Q: The target is a DUF2642 domain-containing protein from Paenibacillus: MNQPYAVQPQPIFEVQPFVVQALQSLLGQTLVLETPRGSVSGALKDVKPDHVVVHGTDGNLYFVAVCHIIWIMPVK

The starting antibody Fv, numbered sequentially along each chain, is: VH: EVQLVQSGAEVKKPGASVKVSCKASGYTFTDYMMHWVRQAPGQGLEWIGYIVPGYDHTTYARKFQGRVTMTADTSTSTVYMELSSLRSEDTAVYYCARSNIFPPRGLEYWGQGTLVTVSS VL: DVQVTQSPSSLSASVGDRVTITCRSSQSIDYDDLDTSLSWYLHKPGKAPQLLIYEISNRASGVPDRFSGSGSGTDFTLTISSLQPEDFATYYCQQESYSSSTFGQGTKVEIK

Co-folded model of the target and the binder:
Amino acid sequence: MNQPYAVQPQPIFEVQPFVVQALQSLLGQTLVLETPRGSVSGALKDVKPDHVVVHGTDGNLYFVAVCHIIWIMPVK
Amino acid sequence: EVQLVQSGAEVKKPGASVKVSCKASGYTFTDYMMHWVRQAPGQGLEWIGYIVPGYDHTTYARKFQGRVTMTADTSTSTVYMELSSLRSEDTAVYYCARSNIFPPRGLEYWGQGTLVTVSS
Amino acid sequence: DVQVTQSPSSLSASVGDRVTITCRSSQSIDYDDLDTSLSWYLHKPGKAPQLLIYEISNRASGVPDRFSGSGSGTDFTLTISSLQPEDFATYYCQQESYSSSTFGQGTKVEIK
């Protein structure tokens, strides 16, 4: 009880299950993801519980942690 | 058991190309990425690039852009690295090595290495 | 491109010695970075490299606990707490990201 800084593991899916479900609904669509390191624009290729895969408009493949996504903008 | 088995040693002349294969077994081929790393005689390890077969994607080190091509055959679980316009300084042992796609966790499994010798 | 520099380039040591090798990266790496890794490898002639440490401080499977990694920012350390005969080898650090990867130049650990 008075181990207030003891780490309680949080299930990764509980923290972000609705974000993952929202991203799954966008599979195959072009989107913009905002992250602390900048924007990623491209086609959503895959959605995993902890990251997404985006084929960028620049031709690169991006692996973006779900916990780093600030907002999601579907394009058109 | 994860295994990476590479093709045998090659001797090439300057200006030629070499294609080294790396056959993977013991895991789902498309769930991981494959790197190529070389070591020239008396030198350290040098990263060449990676291929992600599950997403049909490659990234190459700047030094090798324009001379290297990596491909994968998912039906045989085999990765290939082709290096063109060979020079004597390309003489090295070439390794394939598997890594986790996300997050990156280093190169845990390595092939046995393929010696490529470039001599006139 | 990221530059990675190891120190020293070589050292001599005896069995049982504590050995430390340092690695400096031109790009900062933090513990909670999910898209980069700082790894350490052991390499002996005629063998493939062996992963020792990934993500700064995590031992790879089967790696003895005498190997430990630490560091943050741009400065990282591999420590061998008690050198064994099989540990005489060349050690490399590597900074890995999805856009590029760089190995340090290596540190050769030789028997005194």

A: All structures and binding effects here come from computation rather than measurement.

Q: Is light-chain Asp33Trp/Ser37Thr expected to enhance or reduce affinity?

A: It is expected to enhance it, and both CDR-L1 replacements carry forward. Asp33 forms a salt bridge with target Arg37, whereas tryptophan lies against target Pro36, Arg37 and His68, and light-chain Leu34 loses its contact with that histidine. Light-chain position 37 has no steady contact either way, so the broad ring is the likelier contributor, though this step doesn't separate the two.

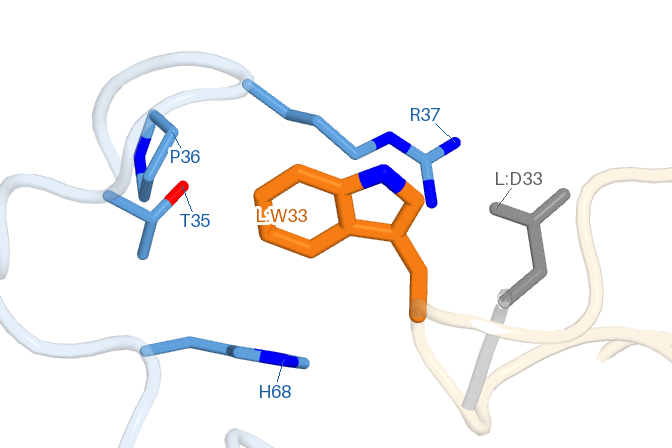
Light-chain Asp33Trp, with the old side chain gray, the new one orange, and target Thr35, Pro36, Arg37 and His68 blue. Only one of the repeated predictions is pictured each time, with dashes for its possible hydrogen bonds; the text counts only contacts that most of the models share.

Q: Is heavy-chain Phe102Leu with light-chain Trp33Asn predicted to bind more strongly or more weakly than the best design so far?

A: Far more weakly, so the pair is dropped. Phe102, in CDR-H3, rests against target Asp50, His51, Phe63 and Ala65. Removing both aromatic rings probably costs packing at two patches, but the variant cannot be placed reliably on the target.

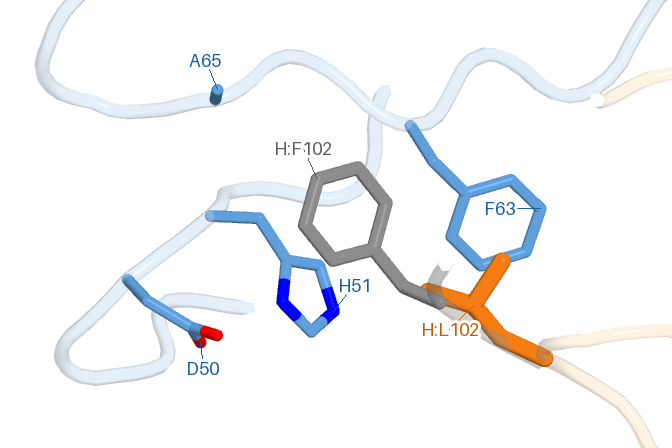
Heavy-chain Phe102Leu beside target Asp50, His51, Phe63 and Ala65.

Q: True or false: heavy-chain Tyr55Phe with light-chain Leu34His weakens predicted binding.

A: True, greatly, and neither is kept. Tyr55, in CDR-H2, hydrogen-bonds to target Asp46 and nestles against Val53, Leu61 and Phe63. Phenylalanine, lacking the hydroxyl, loses that bond and the Phe63 contact while reaching target Lys45. Light-chain position 34 only grazes the target before and after, so suspicion falls on the missing hydroxyl, without proof.

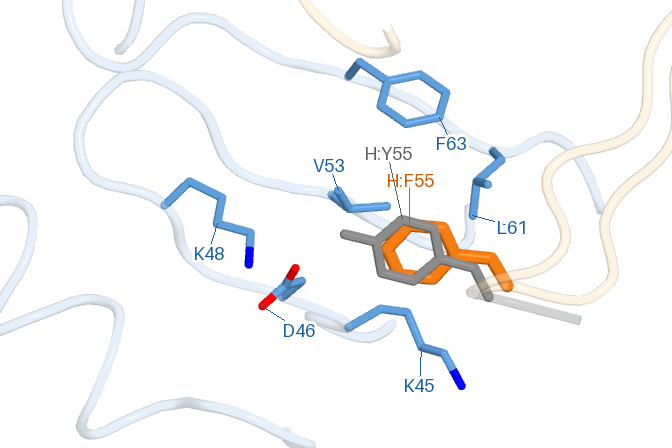
Heavy-chain Tyr55Phe among target Lys45, Asp46, Val53, Leu61 and Phe63.

Q: How does heavy-chain Phe102Val with light-chain Trp33Gln compare with the best design so far?

A: It is predicted to bind far more weakly and is discarded. Its position on the target is uncertain, so the new contacts are unknown. Short, branched valine and flexible, polar glutamine presumably cannot cover the surfaces that the two rings do.

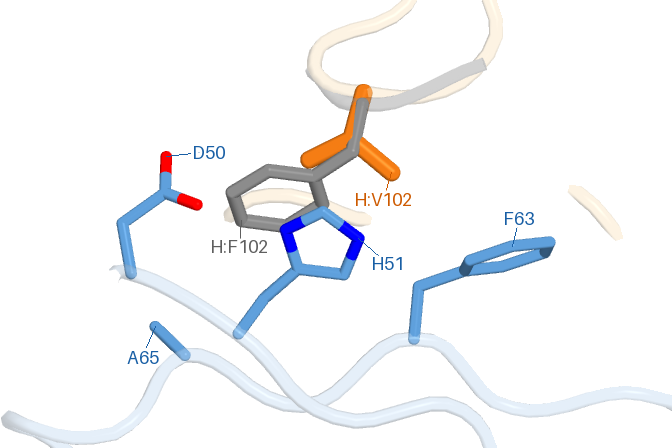
Heavy-chain Phe102Val near target Asp50, His51, Phe63 and Ala65.

Q: Is light-chain Trp33Asn/Leu34Asp expected to raise or lower affinity?

A: It is expected to lower it and is set aside. Asn33 hydrogen-bonds to target Arg37, and Asp34 exchanges leucine's faint touch on target Ala65 for a hydrogen bond to target His68. However, the tryptophan's broad contact disappears, as does the salt bridge from light-chain Asp35 to target Arg37. The new hydrogen bonds apparently don't repay those losses. Polar side chains already hydrogen-bond to water, so exchanging water for a target partner often gains little.

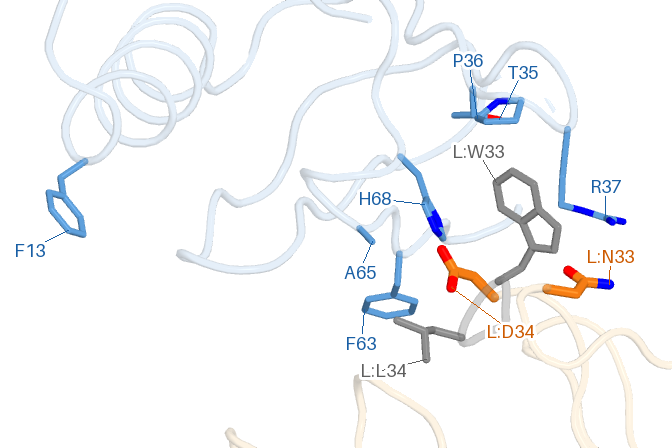
Light-chain Trp33Asn/Leu34Asp near target Pro36, Arg37, Ala65 and His68.

Q: Is heavy-chain Phe102Tyr with light-chain Leu34Gly a stronger or weaker binder than the best design so far?

A: Stronger, by prediction, and both replacements join the best design so far. Tyr102 keeps a ring against target His51 and Phe63 but gives up Asp50 and Ala65. Gly34 loses the leucine's slight contact with target Ala65. These contacts don't explain the gain, and neither replacement can take the credit alone.

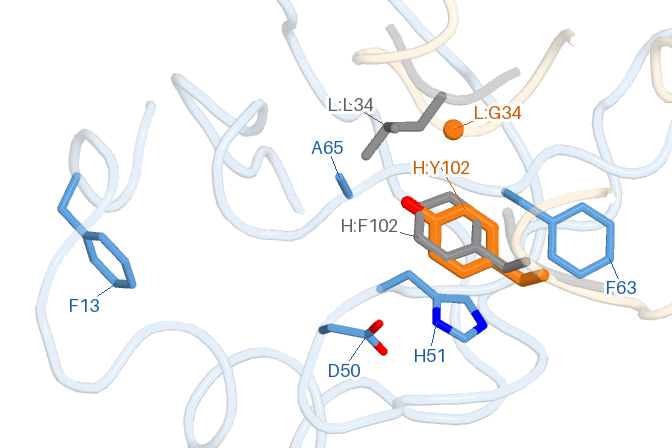
Heavy-chain Phe102Tyr and light-chain Leu34Gly with target Asp50, His51, Phe63 and Ala65.

Q: True or false: heavy-chain Tyr55Leu makes a weaker predicted binder.

A: True, by a wide margin, so tyrosine stays. Leucine still meets target Asp46 and Val53, and a backbone hydrogen bond to target Lys45 appears. But the hydrogen bond to Asp46 and the contacts with Leu61 and Phe63 vanish, and heavy-chain His57 parts from target Asn60. This single replacement suggests that hydrophobicity is not enough without tyrosine's reach and polar tip.

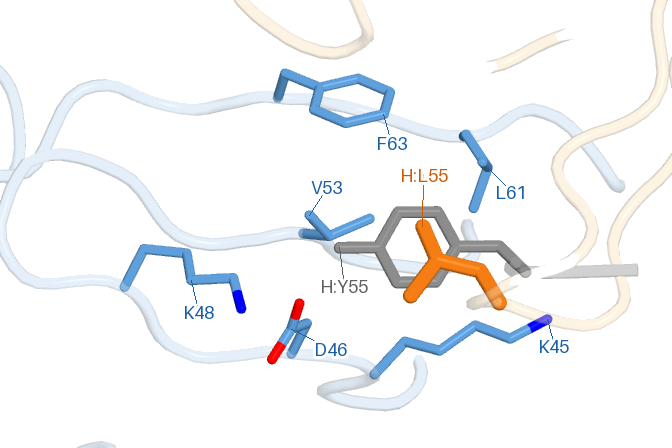
Heavy-chain Tyr55Leu among target Lys45, Asp46, Val53, Leu61 and Phe63.

Q: How does light-chain Trp33Ala bind compared with the best design so far?

A: More weakly, in the prediction, so tryptophan is retained. Alanine's methyl group only brushes target Arg37 and His68 and no longer reaches Pro36. With nothing else changed, this supports the idea that the large ring contributes by covering that patch.

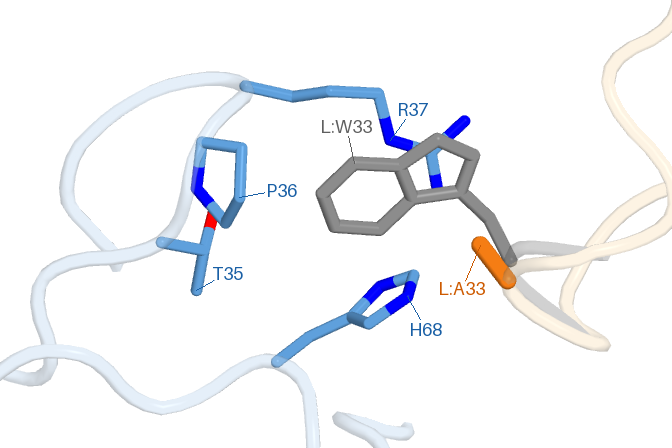
Light-chain Trp33Ala beside target Thr35, Pro36, Arg37 and His68.

Q: Is heavy-chain His57Val with light-chain Trp33His expected to raise or lower affinity?

A: It is expected to lower it, and the pair is left behind. His57, in CDR-H2, contacts target Asn60 and Leu61, while valine meets target His55 and Leu61. The smaller ring of light-chain His33 just skims target Arg37.

The whole binder also shifts. Heavy-chain Tyr55 trades target Leu61 and Phe63 for Lys45, light-chain Tyr98 gains target Leu61, and light-chain Asp35 loses its salt bridge. Either replacement could drive this rearrangement.

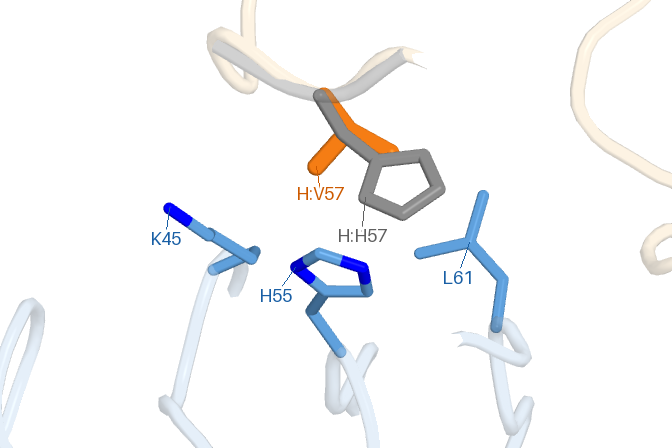
Heavy-chain His57Val near target Lys45, His55 and Leu61, with the old binder overlaid on the new pose.

Q: Is heavy-chain Tyr102Arg with light-chain Tyr98Trp a stronger or weaker binder than the best design so far?

A: A far weaker one, as computed, so both tyrosines stay. Heavy-chain Tyr102 and light-chain Tyr98, in CDR-L3, both lean on target Phe63. A charged side chain and a bulkier ring may fit poorly around that nonpolar residue, but no dependable arrangement of the complex emerges to show it.

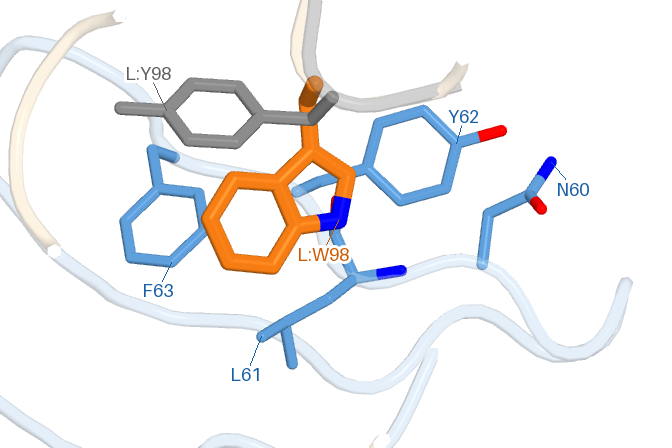
Light-chain Tyr98Trp near target Asn60, Leu61, Tyr62 and Phe63, with the variant overlaid on the earlier design's pose.

Q: True or false: heavy-chain Tyr102His with light-chain Tyr98Leu weakens modelled binding.

A: True, severely, and neither carries forward. Histidine still touches target His51 and Phe63, and leucine still touches Phe63, although heavy-chain Tyr55 loses target Leu61. Such similar contacts explain little of so large a drop; the smaller side chains may fill the space less well.

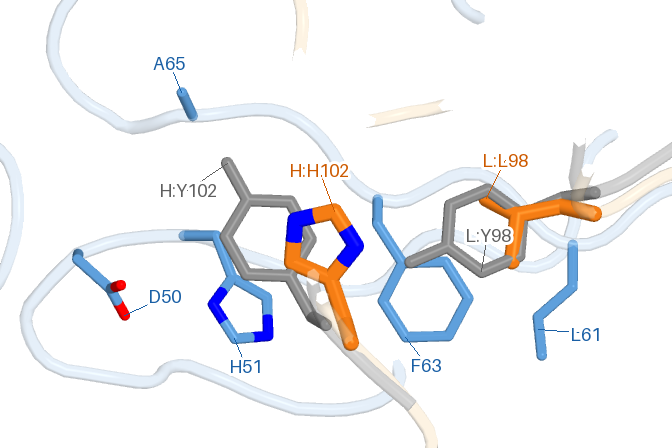
Heavy-chain Tyr102His and light-chain Tyr98Leu around target His51, Leu61 and Phe63.

Q: How does heavy-chain Gly54Glu compare with the best design so far?

A: It is predicted to bind more tightly and becomes the best design so far. This CDR-H2 glycine has no steady target contact, and glutamate brings a negative charge close to target Asp46. Like charges ordinarily repel, so the contacts don't account for the improvement.

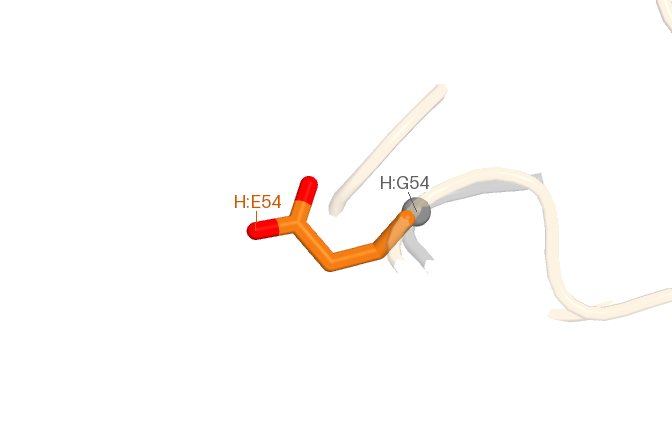
Heavy-chain Gly54Glu, with no target residue close enough to be drawn.

Q: Is heavy-chain Tyr55Val with light-chain Asp32Glu expected to enhance or reduce affinity?

A: It is expected to reduce it sharply, and the pair is dropped. Valine touches target Lys45 and Asp46 but loses tyrosine's hydrogen bond and its contacts with Val53, Leu61 and Phe63. Heavy-chain His57 also leaves target Asn60, while heavy-chain Glu54 gains a salt bridge to target Lys48. Light-chain position 32, in CDR-L1, merely grazes target His68 either way, making the lost tyrosine the likelier cause.

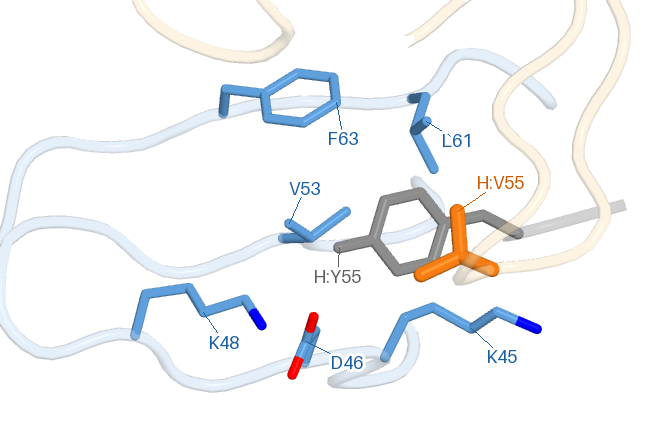
Heavy-chain Tyr55Val among target Lys45, Asp46, Lys48, Val53, Leu61 and Phe63.

Q: Does heavy-chain Tyr102Val give a stronger or weaker binder than the best design so far?

A: A much weaker one is predicted, so Tyr102 stays. Valine still contacts target His51 and Phe63. Contacts even appear elsewhere: heavy-chain Val52 meets target Phe63, heavy-chain Tyr55 meets target Lys45, and heavy-chain Glu54 forms a salt bridge with target Lys48. None of that explains the loss, but a flat ring plausibly fits against the target's rings better than a short, branched side chain.

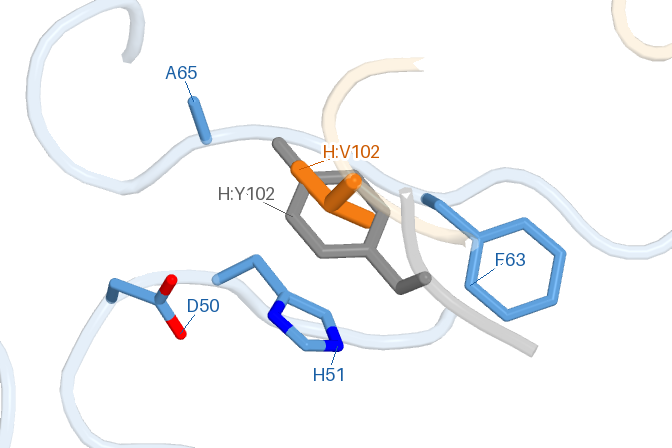
Heavy-chain Tyr102Val beside target Asp50, His51, Phe63 and Ala65.

Q: True or false: heavy-chain His57Leu with light-chain Trp33Val weakens predicted binding.

A: True, markedly, and both are discarded. In the best design so far, His57 rests against target Asn60 and Leu61, and Trp33 spans target Thr35, Pro36, Arg37 and His68. Aliphatic side chains may match these partly polar surfaces poorly, but the variant's placement is too uncertain to tell.

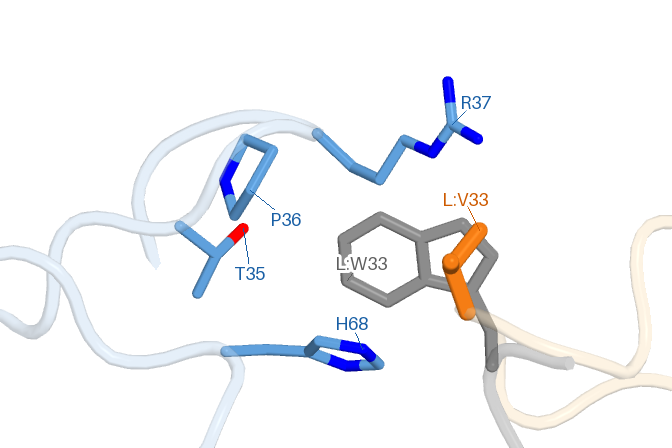
Light-chain Trp33Val near target Thr35, Pro36, Arg37 and His68.

Q: How does heavy-chain Tyr55Lys bind relative to the best design so far?

A: It is computed to bind far more weakly and is not kept. Lysine could in principle pair with target Asp46, but no reliable bound structure supports that. It also lacks the ring that lies against target Val53, Leu61 and Phe63, and a complementary charge seems to be no substitute.

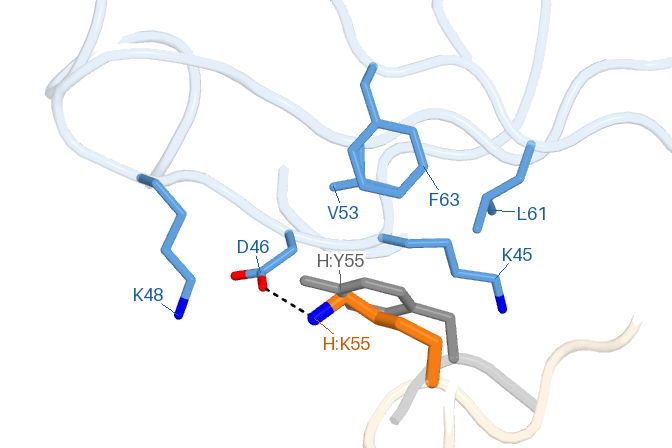
Heavy-chain Tyr55Lys among target Asp46, Val53, Leu61 and Phe63.

Q: Is light-chain Trp33Tyr expected to raise or lower affinity?

A: Neither; it is expected to be about on par, so tryptophan stays. Tyrosine gives up target Thr35 but still covers Pro36, Arg37 and His68. This suggests that the patch accepts either large aromatic side chain, since proline and arginine both sit well against flat rings.

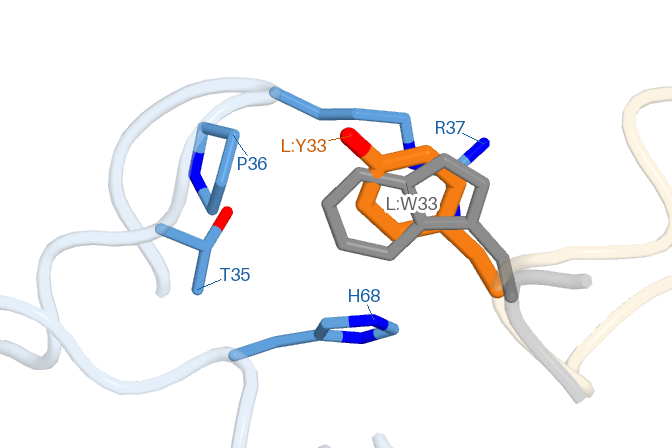
Light-chain Trp33Tyr beside target Thr35, Pro36, Arg37 and His68.

Q: Is heavy-chain His57Arg/Tyr102Leu a stronger or weaker binder than the best design so far?

A: Far weaker, by prediction, and it is set aside. The variant has no trustworthy placement, leaving unknown what becomes of the contacts from His57 to target Asn60 and Leu61, and from Tyr102 to target His51 and Phe63. The result fits the earlier losses of a ring at heavy-chain position 102, though arginine may contribute too.

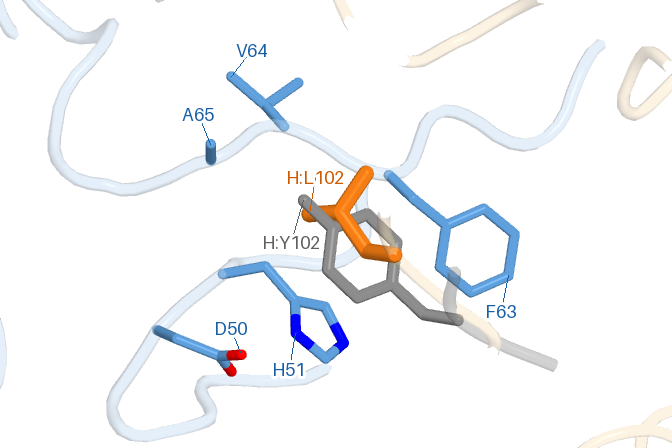
Heavy-chain Tyr102Leu near target Asp50, His51, Phe63 and Ala65.

Q: Which design comes out best overall?

A: The one carrying heavy-chain Gly54Glu/Phe102Tyr and light-chain Asp33Trp/Leu34Gly/Ser37Thr. It is predicted to bind far better than the start, with moderate confidence in its modelled interface. Its sequence is: VH: EVQLVQSGAEVKKPGASVKVSCKASGYTFTDYMMHWVRQAPGQGLEWIGYIVPEYDHTTYARKFQGRVTMTADTSTSTVYMELSSLRSEDTAVYYCARSNIYPPRGLEYWGQGTLVTVSS VL: DVQVTQSPSSLSASVGDRVTITCRSSQSIDYDWGDTTLSWYLHKPGKAPQLLIYEISNRASGVPDRFSGSGSGTDFTLTISSLQPEDFATYYCQQESYSSSTFGQGTKVEIK

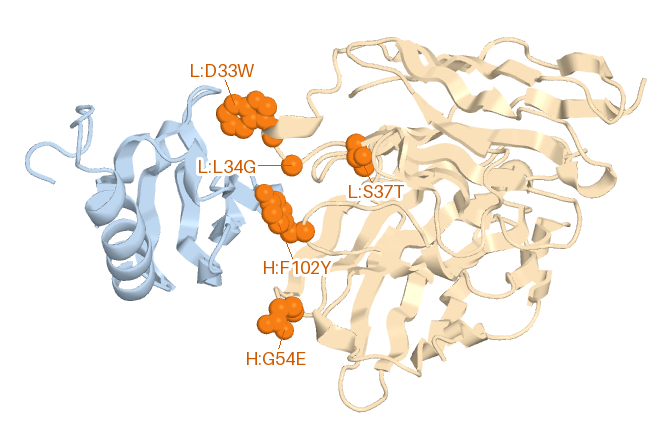
The whole final complex, with the target pale blue, the binder pale orange, and side chains that differ from the start as orange spheres.

Q: What does this target want from a binder?

A: The predictions favor aromatic side chains at two patches. Around target Phe63, they favor tyrosine at heavy-chain position 55, combining nonpolar contact with a hydrogen bond to target Asp46, and tyrosine or phenylalanine at heavy-chain position 102, against target His51. Heavy-chain His57 and Ile101 and light-chain Tyr98 complete this surface, though no step isolates their roles.

At target Pro36, Arg37 and His68, they favor tryptophan or tyrosine at light-chain position 33, alongside the salt bridge from light-chain Asp35. Glutamate at heavy-chain position 54 is also preferred over glycine, for unclear reasons.

They disfavor exchanging the rings at heavy-chain positions 55 and 102 or light-chain position 33 for small, aliphatic or charged side chains, even when new hydrogen bonds or salt bridges appear in return.